Q: The target is an acyl carrier protein from Sphingomonadaceae: MNDIAERVIKIVIEHMGVYPDKVTPEANFLDDLGGDSLDVVELVMALEDEFGITIPDADVDKIGTVQDAIRYVEAAKAG

The starting design is a 75-residue minibinder: MLARLRHIFEMYERSVPPELGGERRARAIEEGRRVVERAMAEARRMPPDASAGEIRDFLLRVIEELRRVKRRLAQ

The predicted pose of the binder on its target:
């Protein structure tokens, strides 16, 4: 079981206000989930809080899809 | 914190629709800039022992204020 993936998906559902079936790995926060740039910032802050990590501002642009967020958190937790 | 507020303004600016119209877009950006400038002044006065949660709550309030500006000027 991918605990990180499950927790990231839960946060995306809660913050984007979308049906769970729309939150696929390929879903883009802006293009597919109806978010704007501020929604992405708020989502990143929620991820930082949930996982106890810091996501540098320069890396926020790298987090475009749900899979990008999962991979980022996985890499940050792995050290 | 000041760098994070600058980034929030950058993302706010990106979120303002280009089709809003030149005057409304310019006002949204200017009013957003003032919100962030006030927030930066507040951040400089923040206690050095503020918790991560207090900082997060502060930043979320700034984001909400920016959303109110955008909603008001997009109508």
């Amino acid at each position: 079981m991918n605990d990180i993936a499950e927790r990231v998906i839960k946060i995306v559902i809660e913050h984007m206000g979308v049906y769970p079936d729309k939150v696929t790995p390929e879903a883009n926060f802006l293009d597919d989930l109806g978010g704007d740039s501020l929604d992405v910032v708020e989502l990143v802050m929620a991820l930082e809080d949930e996982f106890g990590i810091t996501i540098p501002d320069a890396d926020v642009d790298k987090i475009g899809t749900v899979q990008d967020a999962i991979r980022y958190v996985e890499a940050a937790k792995a050290g | 914190m000041l760098a994070r507020l600058r980034h929030i303004f950058e993302m706010y600016e990106r979120s303002v629709p280009p089709e809003l119209g030149g005057e409304r877009r310019a006002r949204a950006i200017e009013e957003g800039r003032r919100v962030v400038e006030r927030a930066m002044a507040e951040a400089r006065r923040m206690p050095p022992d503020a918790s991560a949660g207090e900082i997060r709550d502060f930043l979320l309030r700034v984001i909400e204020e920016l959303r109110r500006v955008k909603r008001r000027l997009a109508q």

Where do they meet?

A: The binder's first and third helices cover a mostly helical site, where the target's hydrophobic Leu38, Val41, Met45 and Val60 lie among acidic side chains. All structures and outcomes here are computed predictions, untested by experiment.

Q: What does the first round, R4L+M11E, do?

A: In helix 1, Arg4 forms salt bridges with target Glu48 and Asp57, and Met11 rests against target Ser37 and Val41. The variant ranks far worse, and the model cannot place it reliably. Removing a positive charge and adding a negative one probably suits this acidic site poorly, though the effects cannot be separated.

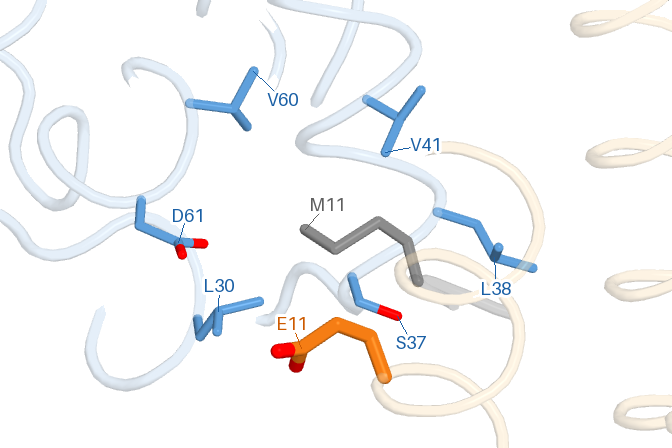
M11E near target Ser37 and Val41, with the old side chain gray, the new one orange and target residues blue. Dashes in these pictures mark polar contacts in a single prediction; only those that persist from model to model count as bonds in the text.

Q: And I8V+L59E?

A: Ile8 in helix 1 grazes target Leu38 and Val41, while Leu59 in helix 3 lies against target Met45. The ranking hardly moves, so the start remains the running best. Val8 keeps its light contacts and Glu59 only brushes Met45. Binder Arg56 gains salt bridges to target Glu48 and Asp49, perhaps offsetting the lost packing.

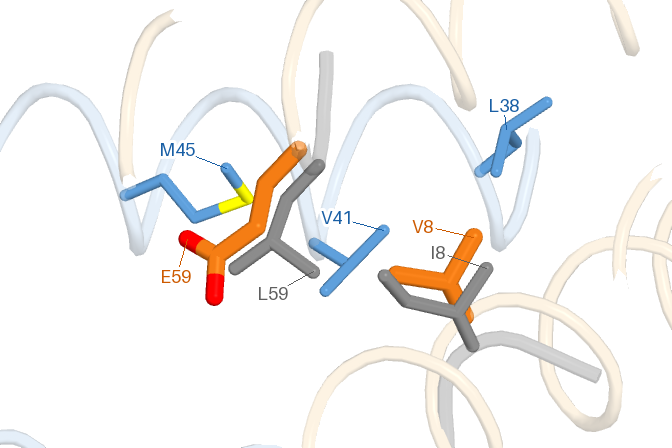
I8V+L59E beside target Leu38, Val41 and Met45.

Q: What about R56L?

A: Arg56, in helix 3, touches target Asp49 without forming a salt bridge. This variant is more likely to bind, by the model, and becomes the running best. Leu56 reaches target Met45 as well as Asp49, suggesting that nonpolar packing is more useful here than charge. Binder Met11 and Ser15 also gain backbone hydrogen bonds with target Ser37.

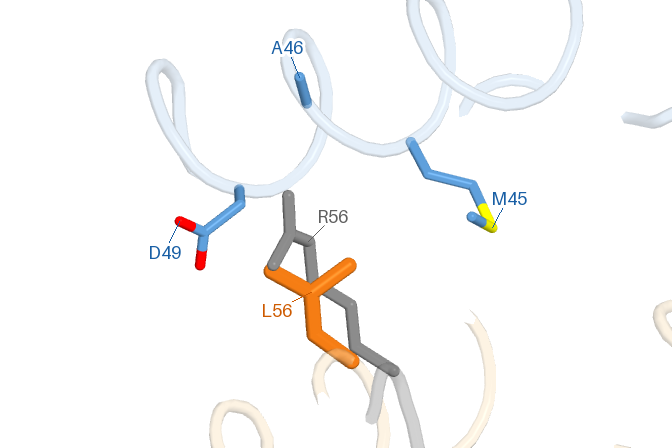
R56L beside target Met45, Ala46 and Asp49.

Q: With Leu56 in place, how does L66N+K70R fare?

A: Both sit in helix 3, where Leu66 skims target Leu38 and Lys70 pairs with target Asp36. The design ranks far worse, with no dependable bound arrangement. Arginine preserves the charge, so the likelier culprit is asparagine, which is polar and favors helices less than leucine does.

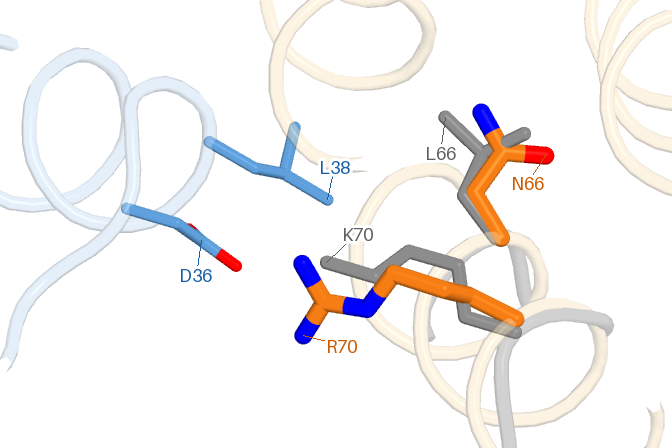
L66N+K70R laid onto the earlier design's pose, near target Asp36 and Leu38.

Q: What happens with R4Y+I63S?

A: Binder Arg4 bridges to target Glu48 and Asp57 and now touches Met45. Ile63, in helix 3, sits against target Leu38, Glu42 and Met45. Binding is far less likely, by the model, and no trustworthy complex emerges. Lost charge pairing, lost hydrophobic bulk or both could be responsible.

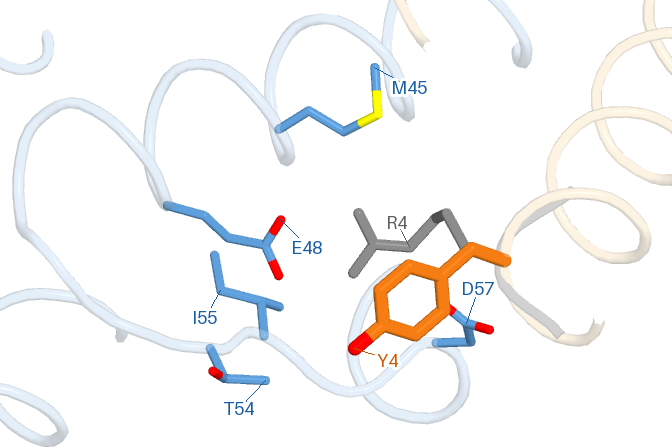
R4Y laid onto the earlier design's pose, near target Met45, Glu48 and Asp57.

Q: And H7K+R67H?

A: His7 in helix 1 contacts target Asp57 and Val60, and Arg67 in helix 3 forms salt bridges with target Asp39 and Glu42. This pair ranks worse. Lys7 keeps the old contacts and adds a bridge to target Asp61, while His67 touches target Leu38 and hydrogen-bonds to Asp39. Losing the arginine's bridges may outweigh those gains.

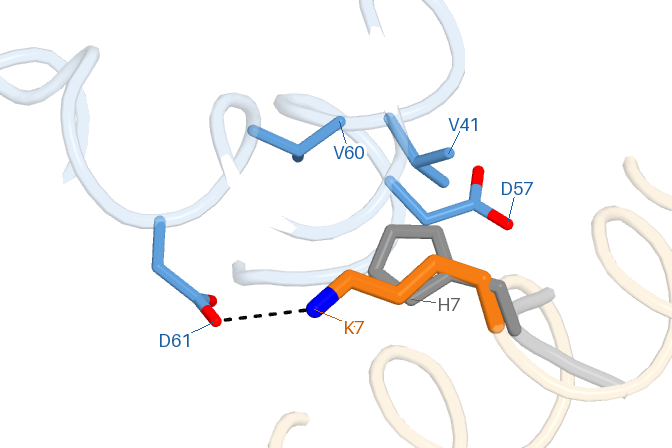
H7K among target Val41, Asp57, Val60 and Asp61.

Q: How about R4K+H7M?

A: Binder Arg4 meets target Met45, Glu48 and Asp57, and binder His7 meets target Asp57 and Val60. The result is less likely to bind, by the model. Lys4 retains both salt bridges but loses Met45, and Met7 trades Val60 for target Val41. Charge alone may not replace arginine, although either mutation could carry the cost.

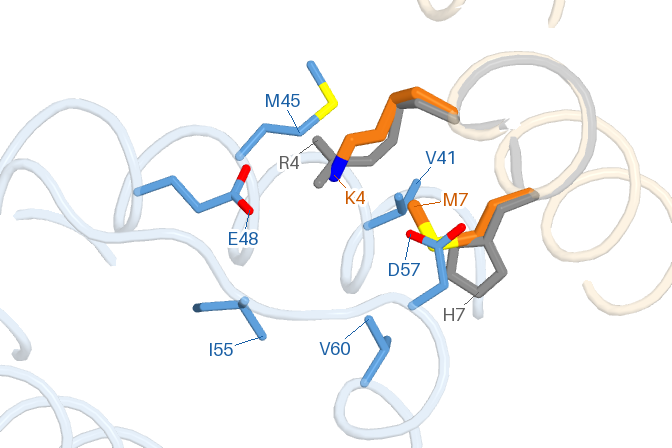
R4K+H7M near target Val41, Met45, Glu48, Asp57 and Val60.

Q: What does R4I+I63N give?

A: It replaces binder Arg4, the partner of target Glu48 and Asp57, and binder Ile63, which covers target Leu38, Glu42 and Met45. It ranks far worse and cannot be positioned with confidence. As with R4Y+I63S, a charge and a hydrophobic contact are removed together, so either may be to blame.

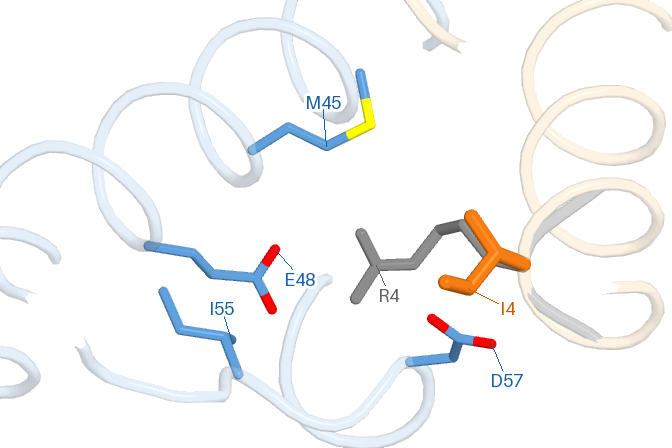
R4I laid onto the earlier design's pose, near target Met45, Glu48 and Asp57.

Q: And A3S+S15H?

A: In helix 1, Ala3 just reaches target Asp57, while Ser15 lies against target Asp36 and shares a backbone hydrogen bond with Ser37. By the model, this variant is far less likely to bind. Ser3 stays peripheral. His15 touches and hydrogen-bonds to Ser37 but loses Asp36, so its ring may fit poorly in a spot that suits serine.

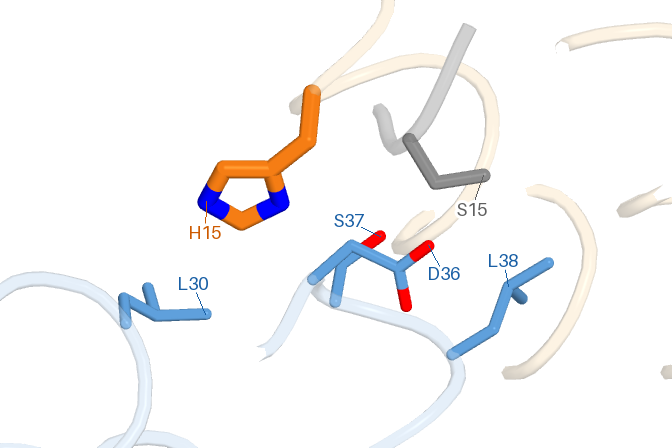
S15H beside target Asp36, Ser37 and Leu38.

Q: What does A3S do alone?

A: Binder Ala3 has only that glancing contact with target Asp57. The design ranks about the same, and the mutation is not kept. Serine touches just as lightly, which points to S15H as the source of the previous round's drop.

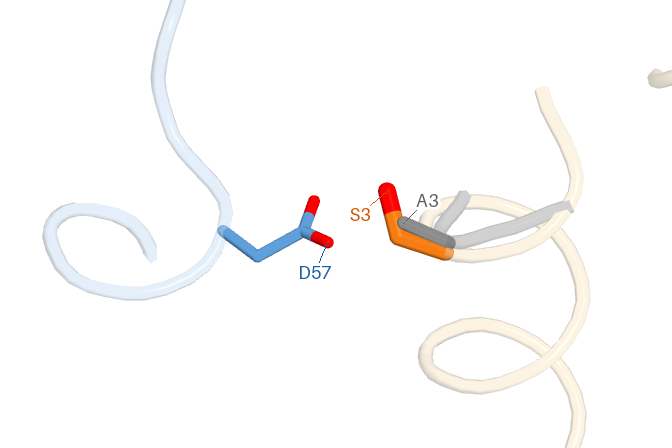
A3S beside target Asp57.

Q: What comes of H7F+K70R?

A: Binder His7 rests on target Asp57 and Val60, and binder Lys70 bridges to target Asp36. The variant ranks better, so both mutations join R56L in the running best. Phe7 adds target Val41 to the old contacts, Arg70 keeps the bridge, and binder Arg4 gains a hydrogen bond to the backbone of target Ile55.

A nonpolar ring spanning both valines plausibly helps, though neither mutation is tested alone. Arg70 being tolerated here also strengthens the suspicion against L66N.

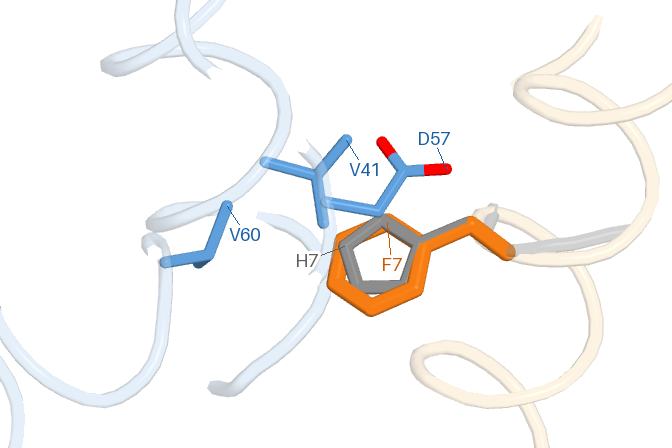
H7F beside target Val41, Asp57 and Val60.

Q: How does M40I fare?

A: Met40, in the binder's second helix, makes no lasting contact with the target. The ranking is essentially unchanged, and the running best stands. Ile40 makes none either, and one hydrophobic residue probably substitutes adequately for the other.

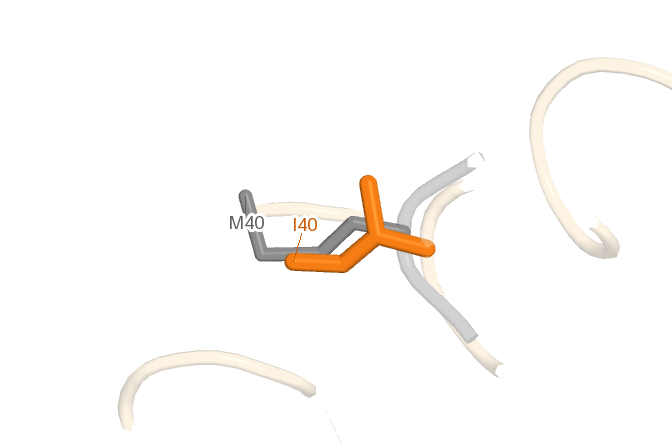
M40I, with no target residue close enough to be drawn.

Q: And L59Y?

A: Binder Leu59 leans on target Met45. The variant is about as likely to bind, by the model, and is not carried forward. Tyr59 meets the same methionine, so the larger ring seems to add nothing useful.

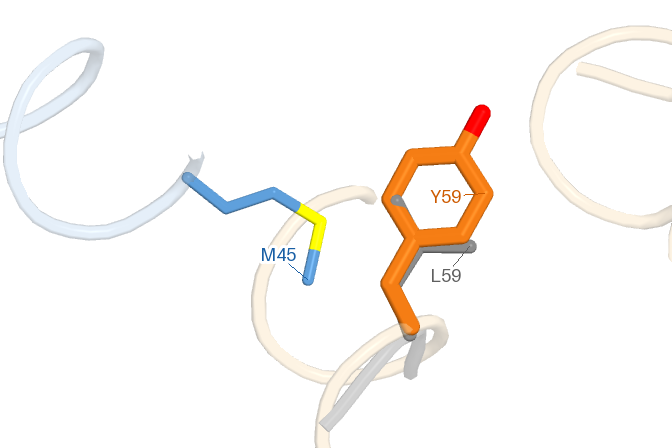
L59Y beside target Met45.

Q: What about A50L?

A: Ala50 sits in a binder loop without a steady partner on the target. This round also ranks about level, so alanine stays. Leu50 finds no partner either, which probably explains the indifference.

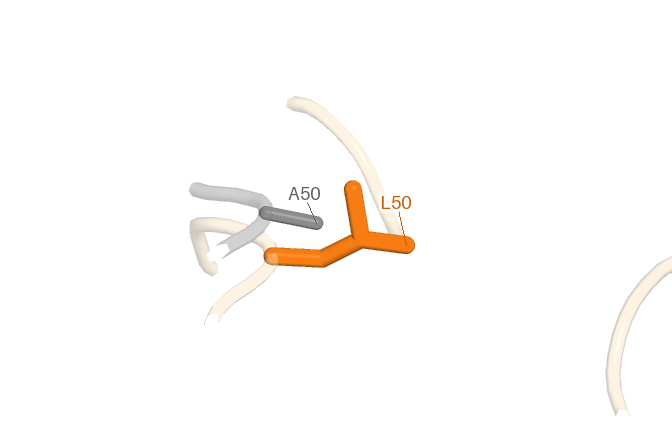
A50L, with no target residue close enough to be drawn.

Q: What does G22P+L73A do?

A: Neither Gly22 in helix 2 nor Leu73 in helix 3 consistently touches the target. The design ranks better and becomes the running best. Pro22 and Ala73 also stay off the interface, so contacts do not explain the gain. Proline might stiffen the start of its helix, but that is conjecture, and the mutations are not separated.

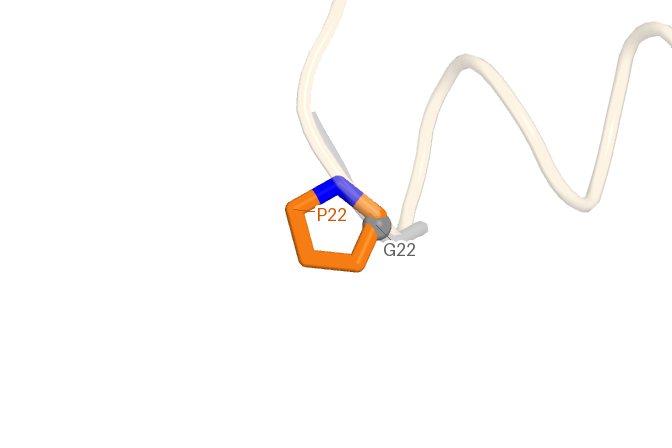
G22P, with no target residue close enough to be drawn.

Q: And R14P+L56A?

A: Arg14 in helix 1 pairs with target Asp61, and binder Leu56 covers target Met45 and Asp49. Binding becomes less likely, by the model. Pro14 merely brushes target Ser37, and Ala56 scarcely reaches Met45. The lost bridge, reduced packing and proline's tendency to disrupt helices could all contribute.

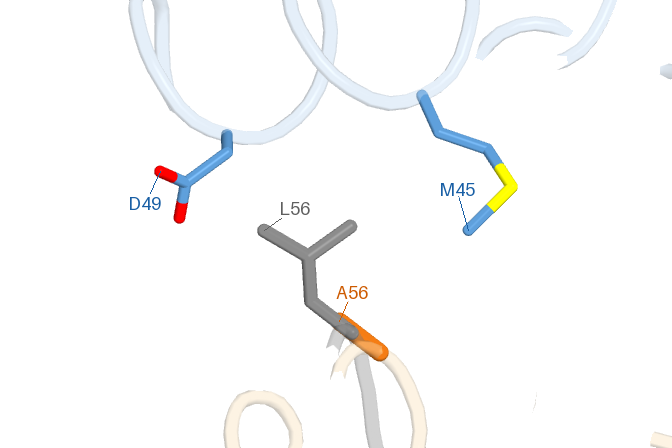
L56A beside target Met45 and Asp49.

Q: Which design is best overall?

A: The one carrying H7F+G22P+R56L+K70R+L73A. It ranks far better than the start, and its interface is predicted with confidence.

Its sequence is: MLARLRFIFEMYERSVPPELGPERRARAIEEGRRVVERAMAEARRMPPDASAGEILDFLLRVIEELRRVRRRAAQ

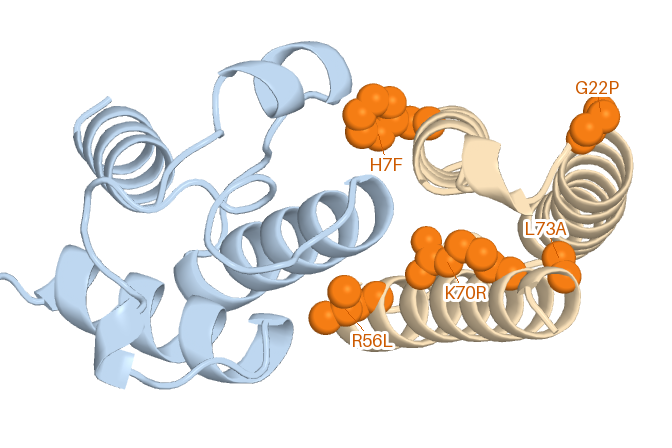
The final complex, with the target pale blue, the binder pale orange and side chains that differ from the start as orange spheres.

Q: What does this target want from a binder?

A: The predictions favor a hydrophobic center bordered by positive charges. Binder Arg4 pairs with target Glu48 and Asp57, Arg14 with target Asp61, Arg67 with target Asp39 and Glu42, and Arg70 with target Asp36. Every variant replacing Arg4, Arg14 or Arg67 ranks worse or far worse, though each carries a second mutation.

In the center, they favor aromatic or aliphatic side chains. Binder Phe7, Met11 and Tyr12 together cover target Leu38, Val41 and Val60. Binder Leu56, Leu59 and Leu60 surround target Met45, and binder Ile63 meets target Leu38 and Glu42. Position 59 is tolerant, while position 56 does better with leucine than arginine despite the nearby acids. A small serine suits position 15, next to target Asp36 and Ser37.

The predictions argue against histidine at binder position 15. Less certainly, because the evidence comes from paired mutations, they also disfavor an acid at 11, proline at 14, alanine at 56 and small polar residues at 63 or 66.